Mutations in a minibinder against a bacterial DUF3501 domain-containing protein

The target is a bacterial DUF3501 domain-containing protein.

Target sequence: MRPVRREELMDLSTYERARAEIRPGVLEAKRRRRVHVGGALTFLFENAATVRYQVQEMMRAERMTREEDVRHELETYNELLGGKGELGVTLLIEIPDPAERDRKLREWLALPRHLYLQTADGRKVRATFDPRQVGEDRLSSVQYLKFDVGGEVPVAAGADLPGLTVEARLDEEQREALRADLASDG

Starting binder sequence: RRFNFSEKERERYVERVLRKFIKTLKEDDDDEDDEEIFLRLIFRIESRNPFSYDFFQKLFDDFNFER

Predicted structure:
Amino acid sequence: MRPVRREELMDLSTYERARAEIRPGVLEAKRRRRVHVGGALTFLFENAATVRYQVQEMMRAERMTREEDVRHELETYNELLGGKGELGVTLLIEIPDPAERDRKLREWLALPRHLYLQTADGRKVRATFDPRQVGEDRLSSVQYLKFDVGGEVPVAAGADLPGLTVEARLDEEQREALRADLASDG
Amino acid sequence: RRFNFSEKERERYVERVLRKFIKTLKEDDDDEDDEEIFLRLIFRIESRNPFSYDFFQKLFDDFNFER
């Protein structure tokens, strides 16, 4: 996917006026890119629209108007995008009970290496990620991942960690959304 | 912009930013959108202050922002 360009962003005052008109489309784009897997895992697929929205919301919350700050913010969030034929994913590990969450985040330390997206031919594509995001003894509830699917739209997302073997098929809306994202790499 | 502060001063700064941001989020009607924005805010903070996992996980726990 192509990085979001500075000229695609509105300035703060323009965004504040347009926000109510923009948000419904972005919320729908996010919904189609949300995949729940096994009750505790949520794959949030990133694209140009989700990154652009994130930067605009950071600008709004912090009242960011300096150009160098806006460009730095954009550079940061563009790191969430997959490259050509690649999907970026923000993974949430949702465990409501704090004691169970701490225990599972320790138990599942190897989880990032066991995540996959599955292509139509049955191949499991593994995540790449900055190894520094994984603690010595425990995961964070949030992980930032890339899956080089070679431009192939995944049919499933899952984990095959011993003790956490889970998979969800992507529905037609989700696959259509990811097809559009993979085709937008210019 | 990096500040030349102690780790404790950086944590206080980050906590203050997060509290202000959470207040802004709670003014909206969409809790799921707010959570997702927060998850990506964590990405920004980690990108600028890597390896502060205990701090961020404690902040998650203390504010009960998780779903």
């Amino acid at each position: 996917m192509r990085p979001v360009r500075r000229e695609e962003l509105m300035d703060l005052s323009t965004y504040e006026r347009a926000r109510a008109e923009i948000r419904p489309g972005v919320l729908e784009a996010k919904r189609r890119r949300r995949v729940h897997v096994g009750g505790a895992l949520t794959f949030l697929f990133e694209n140009a629209a989700t990154v652009r929205y994130q930067v605009q919301e950071m600008m709004r919350a912090e009242r960011m108007t300096r150009e160098e700050d806006v460009r730095h913010e954009l550079e940061t969030y563009n790191e969430l995008l997959g490259g050509k034929g690649e999907l970026g994913v923000t993974l949430l590990i949702e465990i409501p009970d704090p004691a169970e969450r701490d225990r599972k985040l320790r138990e599942w330390l190897a989880l990032p290496r066991h995540l996959y997206l599955q292509t139509a031919d049955g191949r499991k594509v593994r995540a790449t990620f900055d190894p520094r995001q994984v603690g010595e003894d425990r995961l964070s509830s949030v992980q930032y991942l890339k899956f080089d699917v070679g431009g192939e739209v995944p049919v499933a997302a899952g984990a095959d960690l011993p003790g956490l073997t889970v998979e969800a098929r992507l529905d037609e809306e989700q696959r259509e959304a990811l097809r559009a994202d993979l085709a937008s790499d210019g | 912009r990096r500040f030349n502060f102690s780790e404790k001063e950086r944590e206080r700064y980050v906590e203050r930013v997060l509290r202000k941001f959470i207040k802004t989020l709670k003014e909206d009607d969409d809790d799921e959108d707010d959570e997702e924005i927060f998850l990506r805010l964590i990405f920004r903070i980690e990108s600028r202050n890597p390896f502060s996992y205990d701090f961020f996980q404690k902040l998650f726990d203390d504010f009960n922002f998780e779903r």

All structures and binding outcomes described here are computational predictions, and none comes from an experiment.

The first mutant, E32V+E46R, leaves predicted binding about the same, so the starting design remains the reference, the best design so far and the basis of the next mutant. Both positions lie in binder helix 2. V32 gives up a salt bridge to target R34 and rests against target L27, while R46 makes fuller contact with target Y144. Binder D30 also gains a salt bridge to target R23, so gains and losses may cancel.

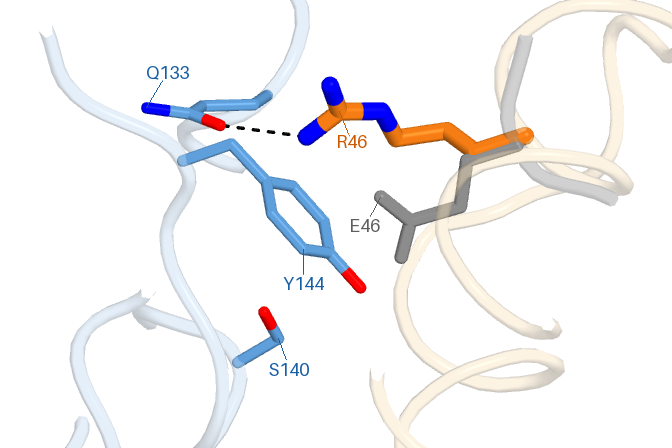
E46R near target Q133, S140 and Y144, with the old side chain in gray, the new one in orange and target residues in blue. Only one of the repeated predictions is pictured each time, with dashes for its possible hydrogen bonds; only those that persist from model to model count as bonds in the text.

D28L+R67P gives a large predicted loss and is discarded. Binder D28, in a loop, forms salt bridges with target R19 and R60, whereas the binder's terminal R67 has no steady contact. The mutant cannot be placed reliably on the target. Removing an acid beside two arginines is a plausible cause, although the mutations are not separated.

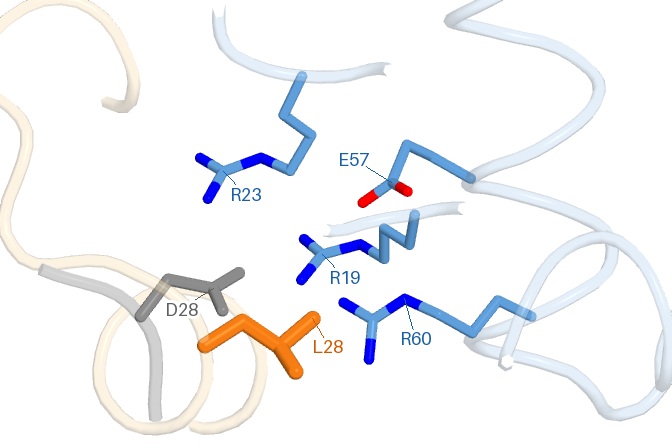
D28L laid onto the reference pose, with target R19, R23, E57 and R60.

S47G is less likely to bind, by the model, and is not kept. S47 in binder helix 2 only grazes target T76 and E79, yet the mutant's placement is uncertain. Such light contacts explain little, and the cost may instead come from glycine's tendency to loosen a helix.

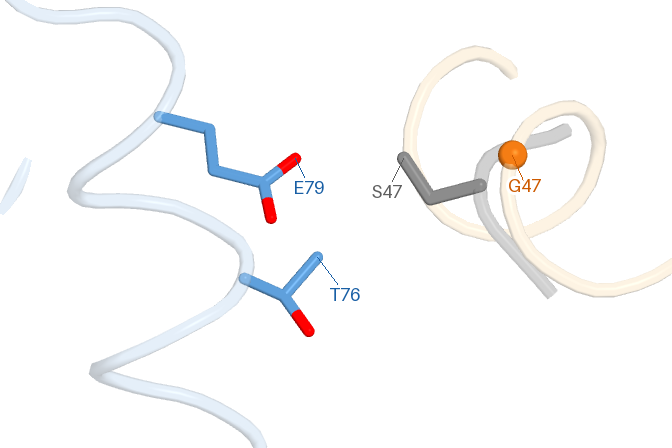
S47G laid onto the reference pose, with target T76 and E79.

For I37V+F43Y, the predicted effect is negative and the reference stands. In binder helix 2, I37 lies against target Y53 and E57, and F43 sits among target T76, Y77, E79, L80 and Y144. Valine shortens one side chain and tyrosine adds a hydroxyl to the other. Either could disturb the fit, but the mutant has no reliable pose to show how.

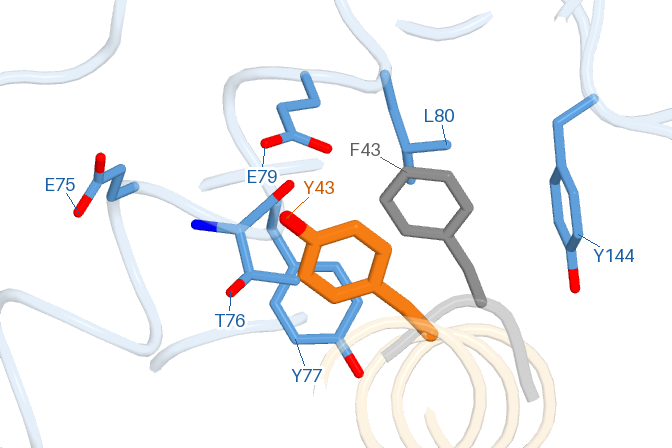
F43Y laid onto the reference pose, with target E75, T76, Y77, E79, L80 and Y144.

E66S has an essentially neutral predicted effect and is not carried forward. Neither side chain at this helix 3 position makes a lasting target contact. A new hydrogen bond from binder Y53 to the backbone of target R138 brings no evident benefit.

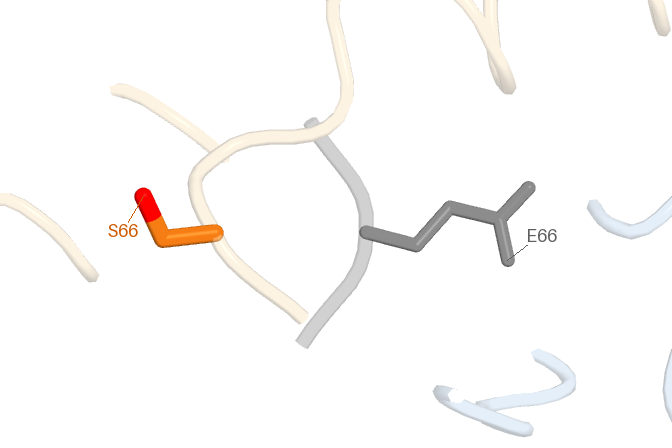
E66S, with the old binder laid onto the new pose and no target residue close enough to draw.

With E32D, the modelled interaction gets weaker, and E32 is retained. Aspartate keeps the charge that pairs with target R34 but is one methylene shorter and less favorable in a helix. The mutant's pose is uncertain. Because E32V+E46R tolerates losing that salt bridge, reduced reach may not be the whole explanation.

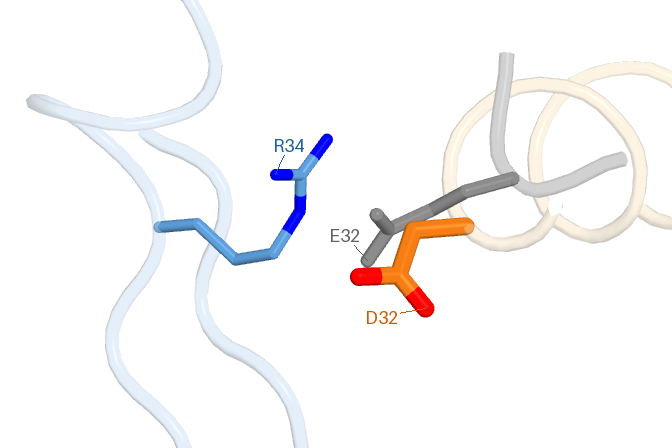
E32D beside target R34.

F43V produces a predicted loss and is dropped. The model finds no dependable arrangement for this complex. A small, branched valine probably cannot cover the surface that the ring occupies between target Y77, L80 and Y144, and it also suits a helix less well.

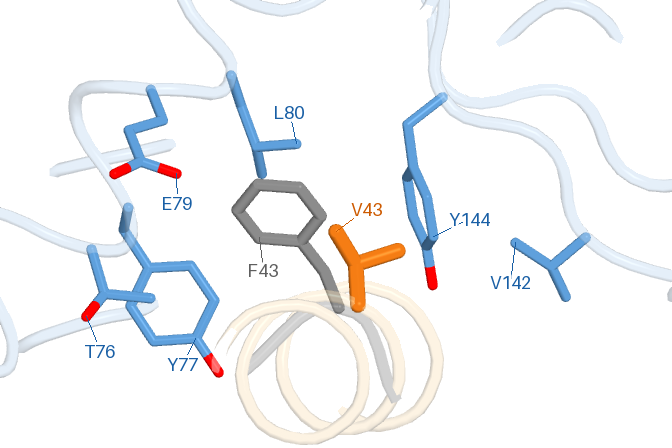
F43V laid onto the reference pose, with target T76, Y77, E79, L80, V142 and Y144.

R1M makes binding less likely, by the model, so R1 stays. This N-terminal binder residue forms a salt bridge with target D69 while lying near the like charge of target R66. Methionine would remove both attraction and repulsion. The attraction may matter more, though the mutant's placement is too uncertain to confirm this.

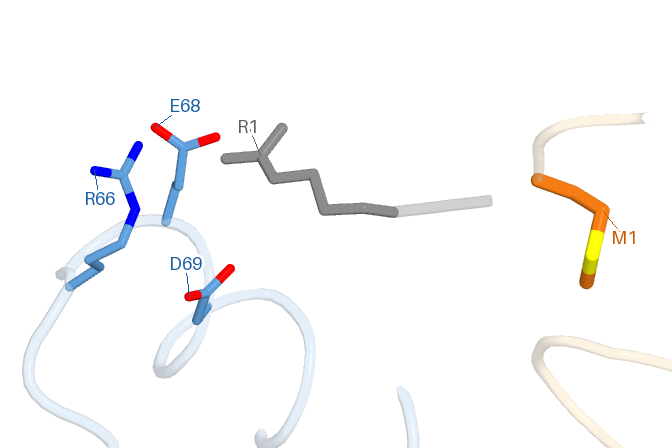
R1M laid onto the reference pose, with target R66, E68 and D69.

N64Y produces a predicted gain and becomes the reference. N64 in binder helix 3 has no steady partner, whereas Y64 lies against target L92 and hydrogen bonds to target E94. Neighboring binder F65 now meets target E94 and S141. The longer side chain, with its nonpolar ring and polar tip, appears to extend the interface enough to outweigh losses elsewhere, including the salt bridge from binder E36 to target K30.

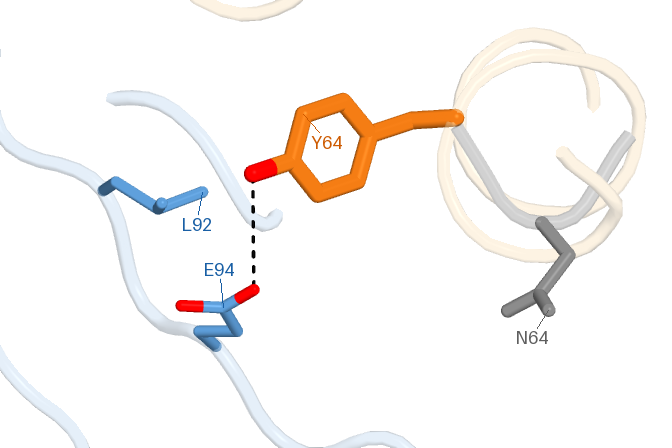
N64Y with target L92 and E94, the old binder laid onto the new pose.

The predicted effect of E36G is negative, and the reference is unchanged. E36 in binder helix 2 pairs with target R34 and contacts target L44, while glycine only brushes target K30 and Q54. Binder D33 also loses its salt bridge to target R23. Reduced charge pairing and a more flexible helix could both contribute.

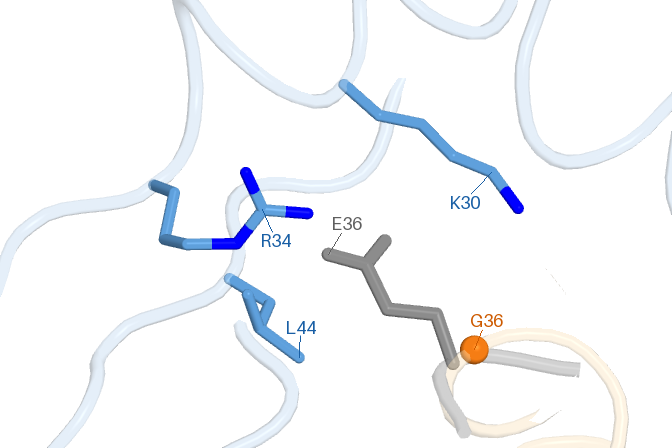
E36G with target K30, R34 and L44.

E32L+Q57E makes the modelled interaction much weaker and is set aside. In the reference, binder E32 pairs with target R34, and Q57 in helix 3 touches target R138 and hydrogen bonds to the side chain and backbone of target S141. Leucine cannot form a salt bridge, and glutamate lacks glutamine's hydrogen bond donor. The mutant has no trustworthy pose, and the loss cannot be assigned to either mutation.

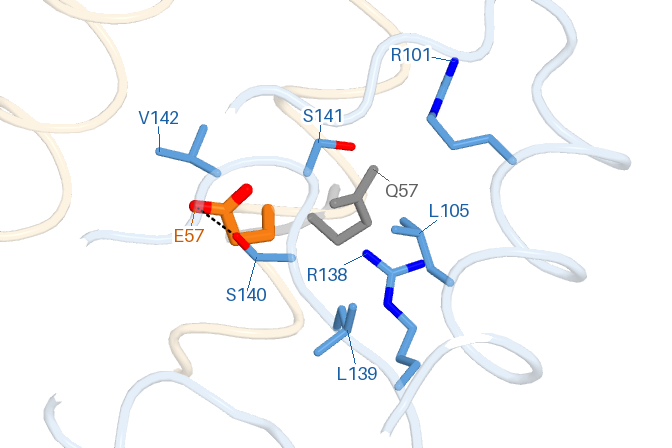
Q57E with target R101, L105, R138, L139, S140, S141 and V142.

Y13R+F43H is more likely to bind, by the model, and both mutations join N64Y in the reference. Position 13 in binder helix 1 has no steady target contact before or after. The pose shifts, and H43 leaves the target patch around Y77 and L80, keeping contact with target Y144, meeting V142 and hydrogen bonding to S140. Binder D28 gains a salt bridge to target R23 and binder E32 a hydrogen bond to target H36, while binder F21 and I37 lose some packing. A ring that can also hydrogen bond may suit the new site, but neither mutation is tested alone.

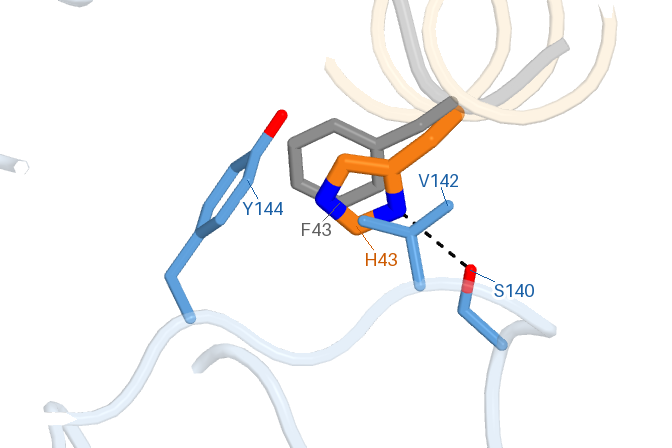
F43H with target S140, V142 and Y144, the old binder laid onto the new pose.

R44S brings a large predicted loss and is not adopted. R44 in binder helix 2 forms a salt bridge with target E73 and lies along target T76. Serine is short and uncharged, and the mutant no longer settles into a reliable pose, suggesting that this arginine anchors the helix.

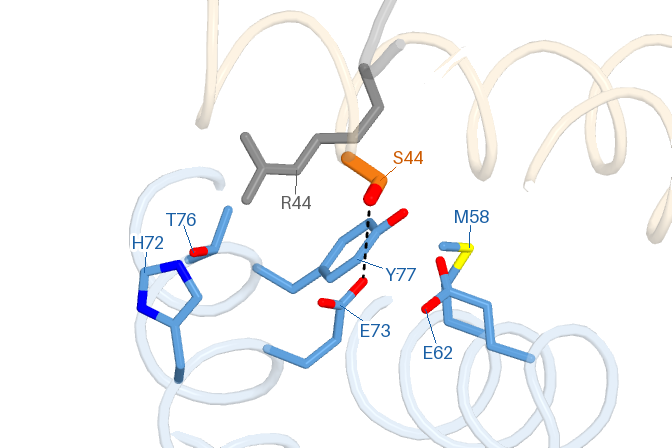
R44S with target M58, E62, H72, E73, T76 and Y77.

With F60I, the modelled interaction gets stronger, and this mutant becomes the reference. Both side chains at this helix 3 position rest against target R101. The gains are nearby, where binder D61 now pairs with target R101 and touches target P98, and binder Y53 meets target R138. The smaller hydrophobic residue may let the helix seat more closely.

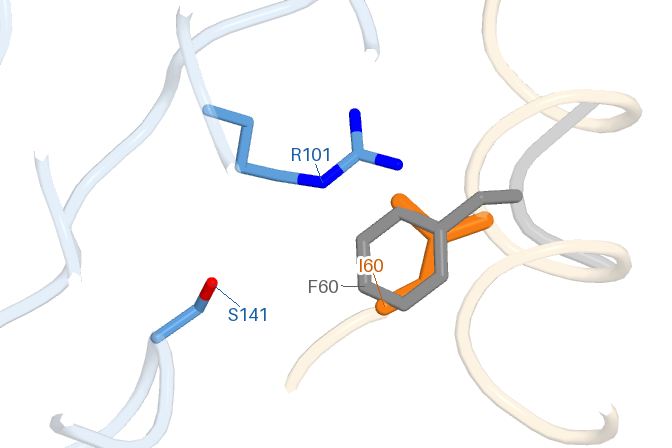
F60I with target R101 and S141.

I37Q has a negative predicted effect, so I37 is kept. Glutamine preserves the contact with target E57 and adds a hydrogen bond to target Q54. However, binder R40 loses its own hydrogen bond to that residue, and binder L39 loses contact with target L92. The new amide may compete for a partner that is already well used.

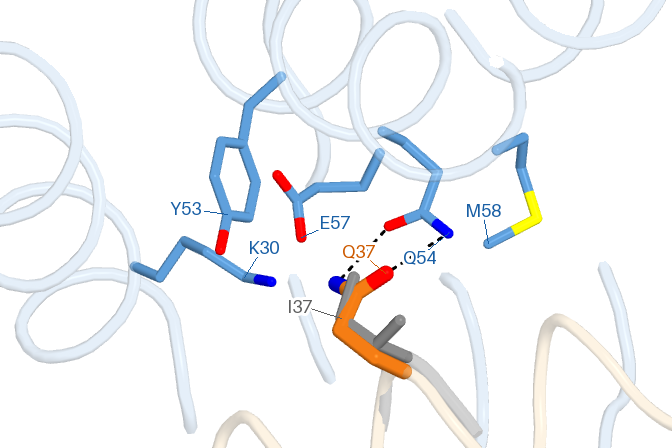
I37Q with target K30, Y53, Q54, E57 and M58.

D28E is far less likely to bind, by the model, and is discarded. Binder D28 pairs with target R19 and lies against target R23, while E28 forms salt bridges with both. Elsewhere, binder R44 loses a hydrogen bond to target T76. These contacts do not explain so large a loss.

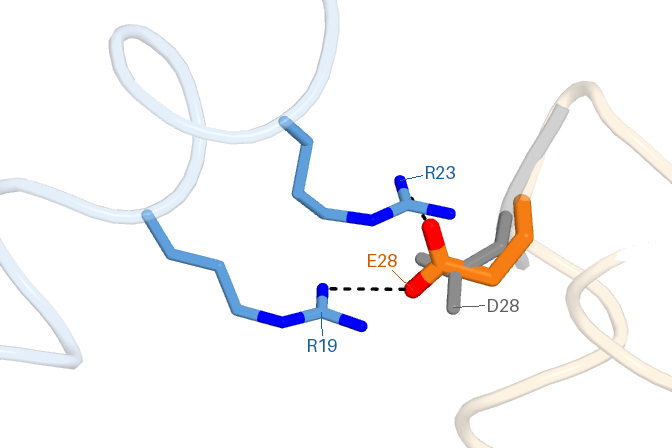
D28E with target R19 and R23.

The best design overall is Y13R+F43H+F60I+N64Y, which shows a large predicted gain over the start and a confidently modelled interface.

Final binder sequence: RRFNFSEKERERRVERVLRKFIKTLKEDDDDEDDEEIFLRLIHRIESRNPFSYDFFQKLIDDFYFER

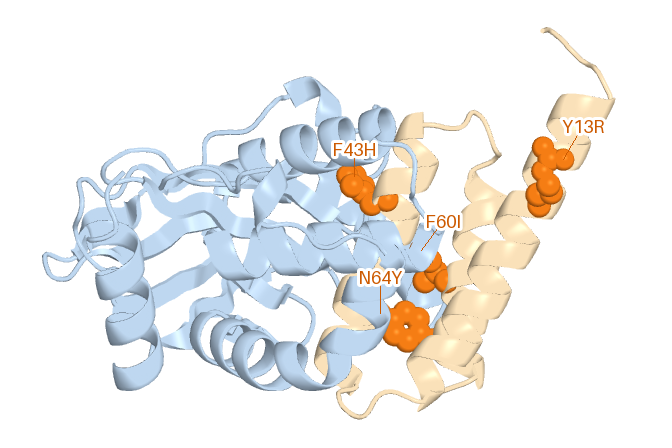
The final complex, with the target in pale blue, the binder in pale orange and side chains that differ from the start as orange spheres.

The predictions favor a binder with an acidic stretch facing target R19, R23, K30 and R34, supplied by D28, D29, E32, D33 and E36. Further along helix 2 the charges reverse, with binder R40, R44 and R48 pairing with target E46, E73 and E62. Nonpolar binder I37, L39 and L41 lie against target E57, L92 and M58, respectively. At binder position 43, histidine, introduced together with R13, is favored beside target S140, V142 and Y144. In helix 3, the model prefers isoleucine to phenylalanine at 60, next to the salt bridge from binder D61 to target R101, and tyrosine at 64, which ends up against target I95 and P96.

The predictions disfavor glycine at binder positions 36 and 47, serine at 44, valine at 43, glutamine at 37 and, in the starting design, methionine at 1. They also distinguish between the two acids, preferring aspartate at 28 and glutamate at 32, so neither a conserved charge nor an added polar contact guarantees that predicted binding is preserved.